The binder covered a patch of the putative TrmH family tRNA/rRNA methyltransferase YacO from Amoebophilaceae where two helix ends meet neighbouring loops and strands. This surface mixes nonpolar side chains with glutamates and exposed backbone. All structures and changes in binding described here came from computational prediction, and none was measured experimentally.

Target sequence: MSSFAKNKKASATPLSLIFGCRAVIETILAGQTIEKIFFQKNKIAPGKEVYNLVCKYEIPFSYVPIQKLERMTRGNHQGVVAVLSPIGFTPLNQVVQATFEKGKAPLIVVLDGVTDVHNIGAIARTALCMGVDGLVLPTKGSAMLAGAAMKTSAGALATLPICRVTDLQKALHYLQESGLNILACDAQAKEVLHTVDCKLPIALILGGEEVGIAVKHLSVATQHICIPMQGPIASFNVSVAAGIILYEVFRQRFL

Starting minibinder, 63 residues: MKVEEVKRLIGDEIYEVEYEGKTFLGRPLYVSEDGEILWVLRVDKKNRRSYSVEIEAVKIRKV

Here is the predicted structure of the unmutated complex.
């Protein structure tokens, strides 16, 4: 019996969890970063104050059956479990302003519909290496970055400023009004990557592989650019496209 | 212009910017770390874009 237990790898540190309404409220008010909150489906009373804070601070959440909460913790969860995040989320306006104050042209990457955690991790790793100042993610689809995305990022998600936003179009308008030229990568665009002036303040939009960049976000783009390609495959993987574009920015700015 | 003159213009105001024989309306954004470049948001076109202007060569006036 004991030798059988020893063959099991020592319990991986579980996700850092807080449970119970009061503890979750206190955690939010103390400014601790939360990856996601799970509310018990069909439980009426204890969630209202937590829910109001979740909406105020734009914390991702979902409603789940009690069985899921019970698999997450044996403690008295009172219908609420929060997953803590090692990712320090930063307001987008703070990232942009701080970058300008250093005398640096901001470089922001905006993910539109990029939901594969391995792609997010790879993009974050490349972004950190290439001097990206902030990575913008919609609140929906950014949940659970602490796991596989963090591992794929080689820890970059804990270092690179990550900006969660509830309205990507408003974030893009803010970036445009702040003076960032908004580049949309589009294989059909006529403007080629290497002809773009990458020394200017830039926000780069990357789209999901199935749907691409939403039309309402494309309408905010200052320029549509393509990466010249050869051969029968129509597009790069989004993380590879990010690498190519960000290296060109790095080349123009530093080489 | 001189870097200190340009730095006082950074903010929310719109100015007339003369550079390389062209004149446009712009909002000064910030000065590069080396003090040579000013980024300006051009606001007199519907597709607003930022541009780099050399501080030594640019002239900026109130509208």
């Amino acid at each position: 019996m004991s030798s059988f237990a020893k063959n099991k790898k020592a319990s991986a540190t579980p996700l850092s969890l807080i449970f119970g309404c009061r503890a979750v409220i206190e955690t939010i008010l103390a400014g601790q970063t939360i990856e996601k909150i799970f509310f018990q489906k069909n439980k009426i009373a204890p969630g209202k104050e937590v829910y109001n804070l979740v909406c105020k601070y734009e914390i991702p959440f979902s409603y789940v059956p009690i069985q899921k909460l019970e698999r997450m913790t044996r403690g008295n969860h009172q219908g609420v479990v929060a997953v803590l995040s090692p990712i320090g989320f930063t307001p987008l306006n703070q990232v942009v302003q701080a970058t300008f104050e250093k005398g640096k042209a901001p470089l922001i990457v905006v993910l539109d519909g990029v939901t594969d955690v391995h792609n997010i991790g790879a993009i974050a790793r490349t972004a950190l290496c290439m001097g990206v100042d902030g990575l913008v993610l919609p609140t929906k689809g950014s949940a659970m970055l602490a796991g596989a995305a963090m591992k794929t990022s080689a820890g970059a998600l804990a270092t690179l400023p990550i900006c969660r936003v509830t309205d990507l179009q408003k974030a893009l308008h803010y970036l445009q009004e702040s003076g960032l030229n908004i580049l949309a990568c589009d294989a059909q665009a006529k403007e080629v990557l290497h002809t773009v002036d990458c020394k200017l303040p830039i926000a780069l939009i990357l789209g999901g592989e199935e749907v691409g960049i939403a039309v309402k976000h494309l309408s905010v783009a200052t320029q549509h650019i393509c990466i010249p390609m050869q051969g029968p495959i129509a597009s790069f993987n989004v993380s590879v496209a990010a690498g190519i574009i960000l290296y060109e920015v790095f080349r123009q700015r530093f080489l | 212009m001189k870097v200190e003159e340009v730095k006082r213009l950074i903010g929310d105001e719109i100015y007339e910017v003369e550079y390389e024989g062209k004149t446009f309306l712009g909002r000064p954004l910030y000065v590069s770390e080396d003090g040579e470049i000013l980024w300006v948001l051009r606001v007199d076109k519907k597709n607003r874009r930022s541009y780099s202007v050399e501080i030594e060569a640019v002239k900026i006036r109130k509208v």

Each variant was made from the best design so far, called the reference, and compared with it. All substitutions were in the binder.

## Variant 1

Tyr30→Ala removed a ring lying against target Phe100 and Glu101, while Ser50→Val removed a hydroxyl hydrogen-bonded to target Gly179 and Asn181. Predicted affinity fell sharply, and the binder could not be placed reliably. Either loss could have been responsible.

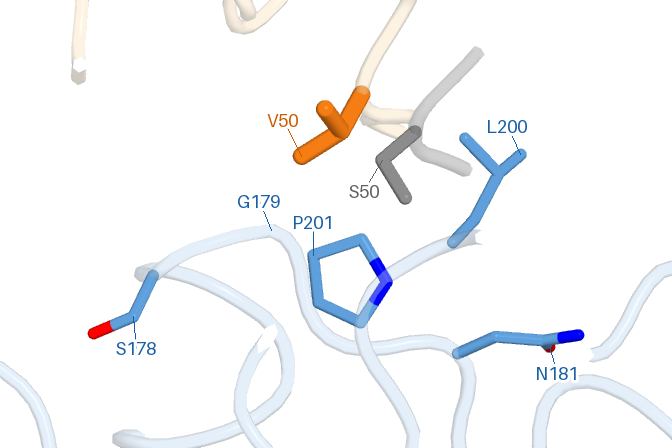
Ser50→Val near target Gly179 and Asn181, with the old side chain gray, the new one orange and target residues blue. These views use one predicted model apiece and draw its polar contacts as dashes; the description keeps to bonds found in a majority of the models.

## Variant 2

Leu41→Asn, Ser52→Ala and Glu56→Ser were combined. Leu41 had grazed target Gln176, Glu177 and Gly179, Ser52 had grazed Leu200, and Glu56 had no lasting contact. Predicted binding improved, and this became the reference. The new side chains contributed little contact, but binder Leu29 now met target Ser178, Tyr30 reached Gln97, and the backbone of Glu33 switched partners from Gly103 to Glu101. This adjustment may have helped, although no single substitution could be credited.

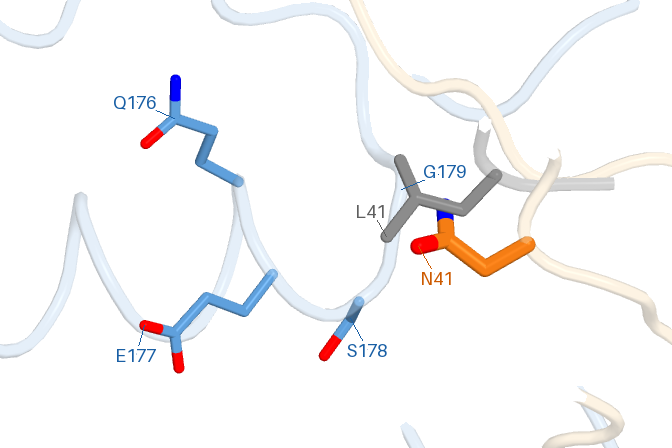
Leu41→Asn beside target Gln176 through Gly179.

## Variant 3

Arg48→Lys changed a loop residue at the edge of target Gln176 and Gly179. It was predicted to weaken binding. The lysine formed a salt bridge with target Glu177, so the contacts did not explain the decline.

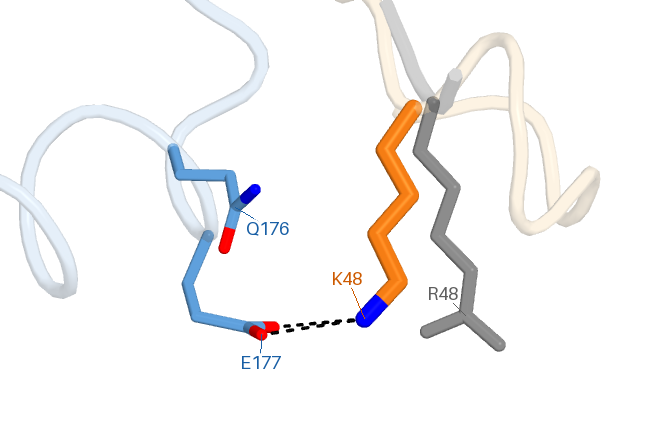
Arg48→Lys near target Gln176 and Glu177.

## Variant 4

Leu29→Phe enlarged a strand residue resting on target Ser178. Predicted binding was greatly reduced, with no dependable model of the complex. The rigid ring probably fitted poorly where leucine had met the helix end.

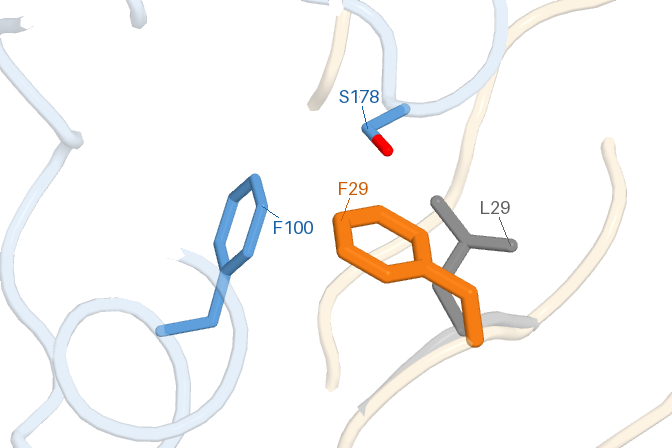
Leu29→Phe, overlaid on the reference pose, with target Phe100 and Ser178.

## Variant 5

Ser32→Leu and Arg48→Ser altered loop residues lying loosely near target Phe100 and Gly179, respectively, while Tyr51→Trp enlarged a ring seated on target Leu200. Predicted affinity dropped steeply, and the binder's position became uncertain. Crowding at position 32 or 51 was one possible cause.

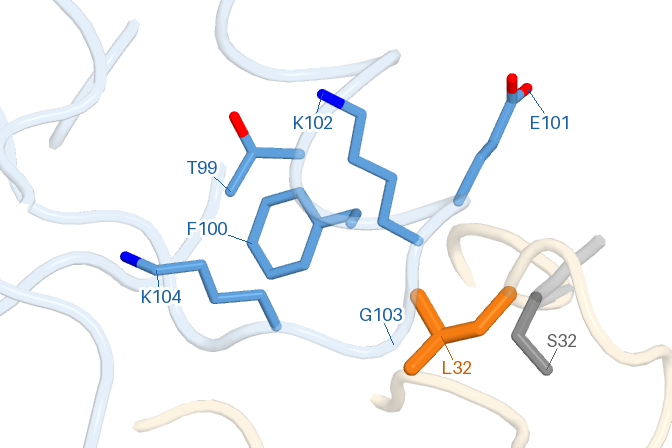
Ser32→Leu, overlaid on the reference pose, with target Thr99 through Lys104.

## Variant 6

Val31→Phe replaced a residue that only brushed target Glu101. Predicted binding was essentially unchanged, and valine stayed. The ring made equally faint contact, probably because side chains alternate along a strand and this one pointed away from the interface.

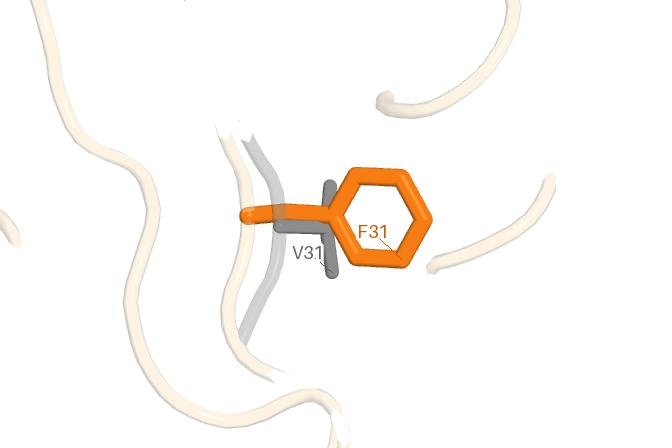
Val31→Phe, with no target residue close enough to draw.

## Variant 7

Ser32→Ala and Asn47→Asp changed residues in marginal contact near target Phe100 and Thr222, respectively, and Arg49→Asp replaced a hydrogen-bond partner of target Asn181. The combination was predicted to weaken binding severely, and no reliable arrangement emerged. Added negative charge may have been unfavourable near the target's glutamates.

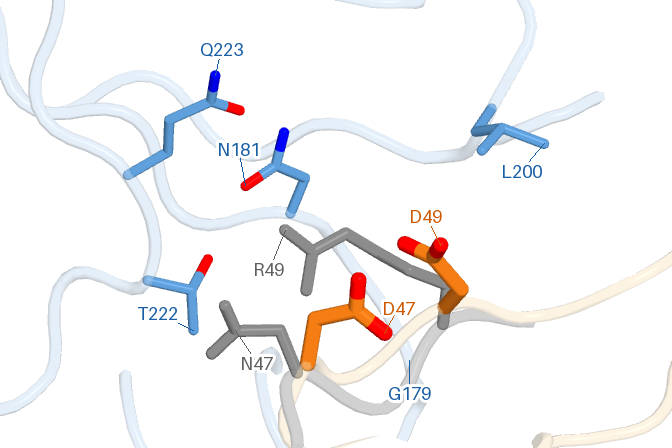
Arg49→Asp and Asn47→Asp, overlaid on the reference pose, with target Asn181 and Thr222.

## Variant 8

Glu36→Lys and Ala57→Lys affected loop residues without persistent target contacts. Predicted affinity rose, and both lysines entered the reference. Neither engaged the target steadily, so any benefit was presumably indirect, perhaps through overall charge or the binder's fold.

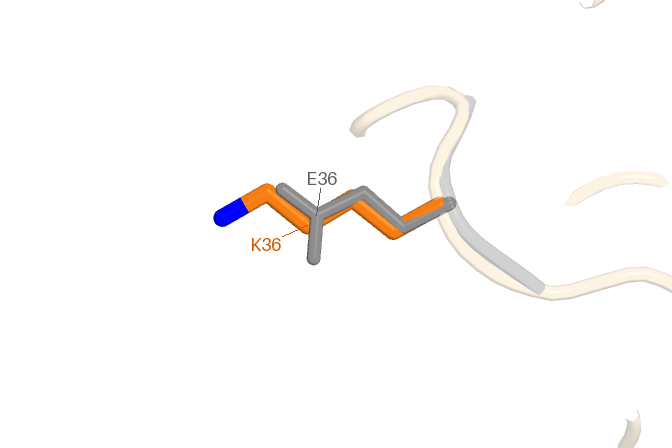
Glu36→Lys, with no target residue close enough to draw.

## Variant 9

Ser50→Tyr replaced a small residue that by now nestled against target Phe100 and Gly179 and hydrogen-bonded to the backbone of Ser178 and Gly179. A large fall in predicted affinity followed, leaving no trustworthy pose. So close an approach probably left little room for a ring.

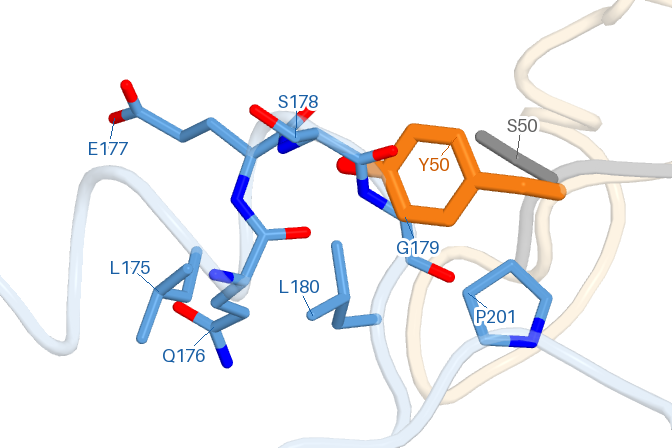
Ser50→Tyr, overlaid on the reference pose, with target Ser178, Gly179 and Pro201.

## Variant 10

Leu29→Ser shortened the side chain covering target Ser178. Predicted binding was much reduced. Serine made no stable contact, and binder Arg27 lost its hydrogen bond to the backbone of target Glu177. Together with the phenylalanine result, this suggested that position 29 needed a medium-sized nonpolar side chain.

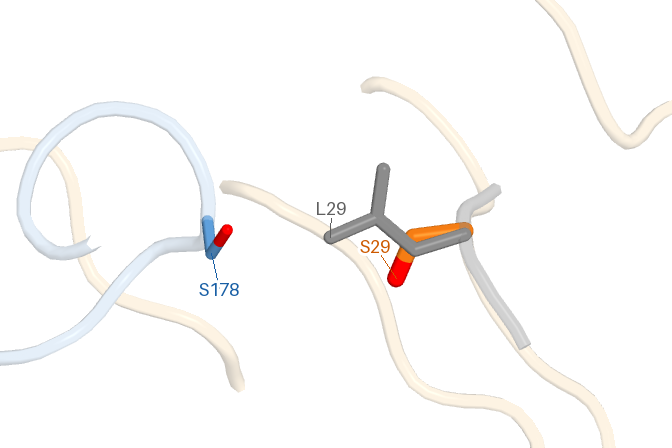
Leu29→Ser beside target Ser178.

## Variant 11

Asn41→Leu restored the starting residue where asparagine had skimmed target Glu177, Ser178 and Gly179. It was predicted to strengthen binding and was carried forward. Leucine made the same light contacts, leaving the gain unexplained, while binder Arg27 lost its bond to target Glu177. That bond therefore seemed dispensable, and variant 2 had probably improved despite its asparagine.

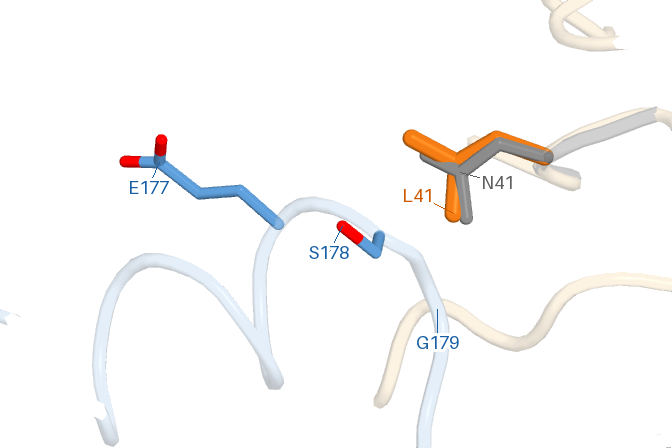
Asn41→Leu beside target Glu177, Ser178 and Gly179.

## Variant 12

Tyr30→Ala and Ser50→Val recurred in the new reference, where Tyr30 lay against target Gln97 and Phe100, and Ser50 bonded to target Ser178 and Gly179. Predicted affinity again fell sharply, without a credible pose. The intervening gains apparently could not compensate for this pair.

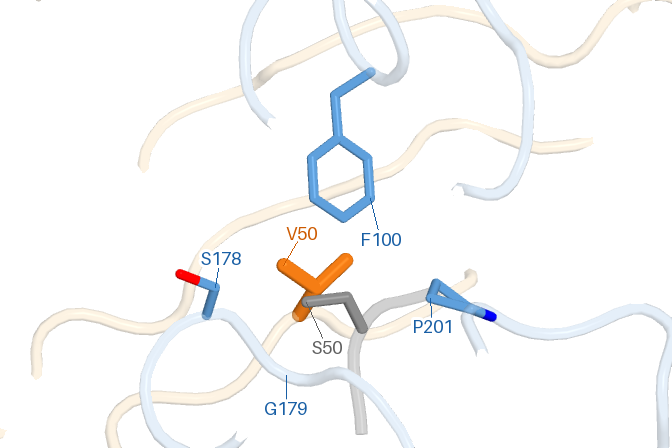
Ser50→Val near target Phe100, Ser178, Gly179 and Pro201.

## Variant 13

Glu33→Lys reversed the charge of a residue that touched target Glu101 and shared a backbone hydrogen bond with it. Predicted binding stayed about level, and the reference was retained. Lysine preserved these contacts, suggesting that backbone mattered more here than charge.

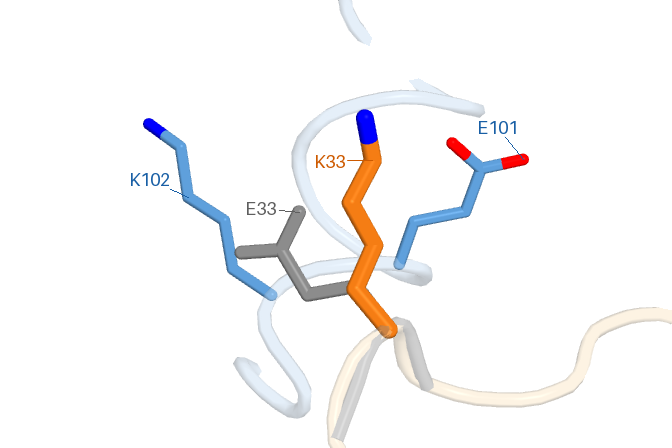
Glu33→Lys beside target Glu101 and Lys102.

## Variant 14

Tyr30→Leu, Glu33→Asn and Arg48→Asp changed, respectively, the ring on target Gln97 and Phe100, the backbone partner of Glu101, and a loose neighbour of Gly179. Predicted binding was severely reduced, and the binder had no clear placement. Loss of aromatic packing was plausible, but the other substitutions could have contributed.

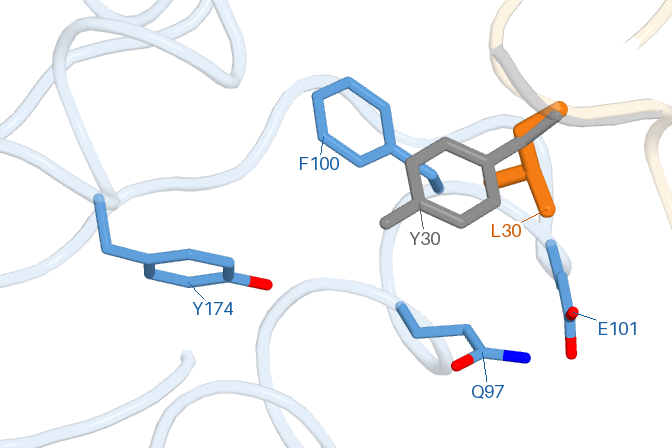
Tyr30→Leu, overlaid on the reference pose, with target Gln97 and Phe100.

## Variant 15

Ser32→Tyr and Leu41→Phe enlarged residues in glancing contact near target Phe100 and Ser178, respectively, while Arg49→Gln changed the partner of target Asn181. Predicted affinity plunged, and no convincing complex emerged. The added rings may have obstructed close approach.

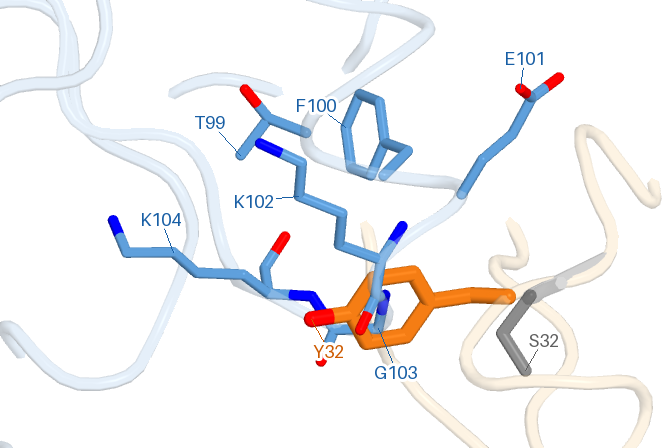
Ser32→Tyr, overlaid on the reference pose, with target Thr99 through Lys104.

## Variant 16

Arg49→Asn shortened the residue hydrogen-bonded to target Asn181. Predicted binding was about the same, so arginine remained. Asparagine gave up that bond and leaned on target Leu200 instead, implying that the Asn181 contact was replaceable.

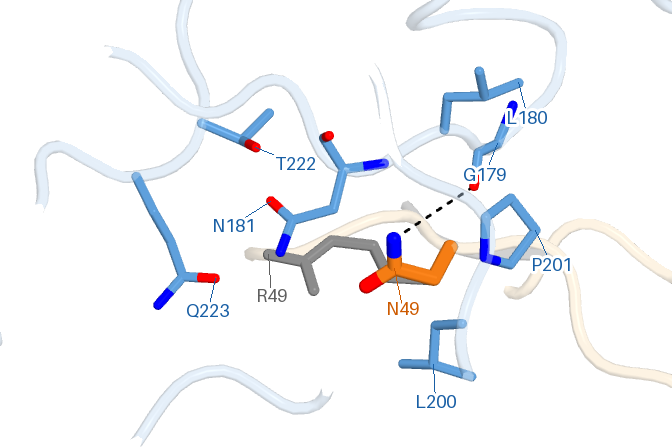
Arg49→Asn near target Asn181 and Leu200.

## Variant 17

Tyr30→Ser, Trp39→Tyr and Tyr51→Met were combined. Tyr30 had covered target Gln97 and Phe100, and Tyr51 had covered Leu200. Trp39 had spanned target Phe100, Gly103, Lys104, Ala105 and Pro201, hydrogen-bonding to the Phe100 backbone.

Predicted binding was greatly reduced. The binder shifted: its Ser30 touched and hydrogen-bonded to target Phe100, Tyr39 kept only Pro201, and Met51 scarcely reached Leu200. New contacts with target Glu177 and Gly103 apparently could not replace the lost aromatic surface.

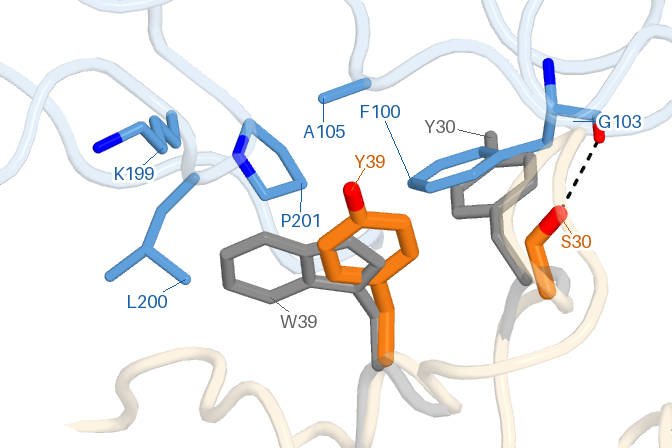
Trp39→Tyr and Tyr30→Ser near target Phe100 and Pro201, with the old binder overlaid on the new pose.

## Variant 18

Glu33→Lys, Val43→Thr and Ser50→Gln came together. Glu33 had bonded to target Glu101, Val43 had no regular contact, and Ser50 had bonded to target Ser178 and Gly179. Predicted affinity fell far below the reference. Positions 33 and 50 kept their contacts and Thr43 gained none, but binder Leu29 left target Ser178. Because Glu33→Lys alone had been neutral, glutamine's bulk was the likeliest cause, though threonine could not be excluded.

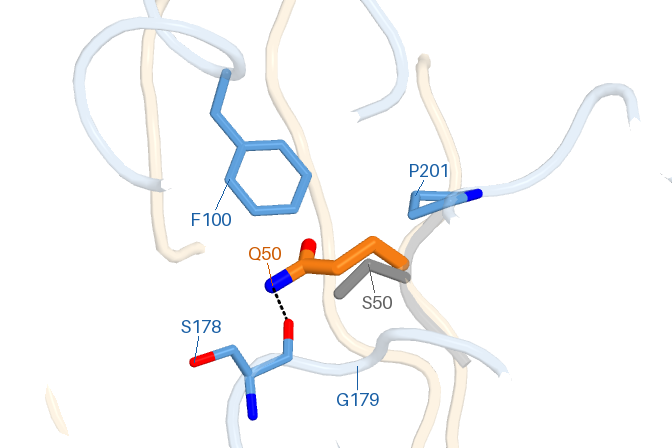
Ser50→Gln near target Phe100, Ser178 and Gly179.

## The final design

Variant 11 was the best overall, with a confidently modelled interface and predicted binding far better than at the start. It carried Glu36→Lys, Ser52→Ala, Glu56→Ser and Ala57→Lys, all outside the steady contacts.

Final sequence: MKVEEVKRLIGDEIYEVEYEGKTFLGRPLYVSEDGKILWVLRVDKKNRRSYAVEISKVKIRKV

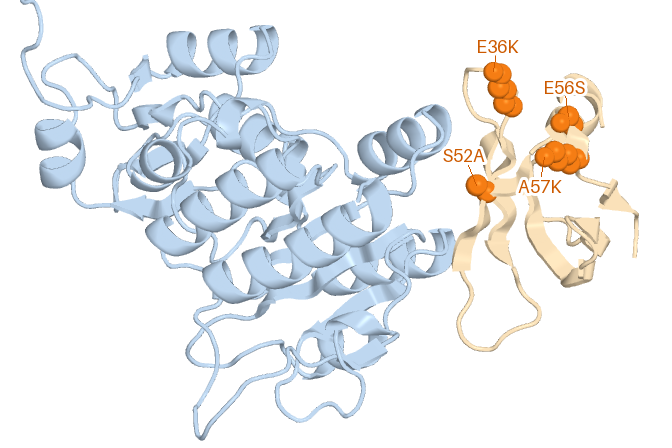
The final complex, with the target pale blue, the binder pale orange and side chains that differ from the start as orange spheres.

The predictions favoured aromatic coverage of the target's nonpolar surface: binder Tyr30 on target Gln97 and Phe100, Trp39 between Phe100 and Pro201, and Tyr51 on Leu200, although these were changed only in combinations. Single substitutions supported a medium-sized aliphatic residue at binder position 29 and a small one at 50, where serine hydrogen-bonded to the target backbone at Ser178 and Gly179. Leucine was preferred to asparagine at 41, and arginine to lysine at 48, while 31, 33 and 49 each tolerated a replacement. The predictions argued against bulk at 50, a ring or a small polar residue at 29 and, less certainly, trimming the aromatic residues or adding negative charge at 47 through 49.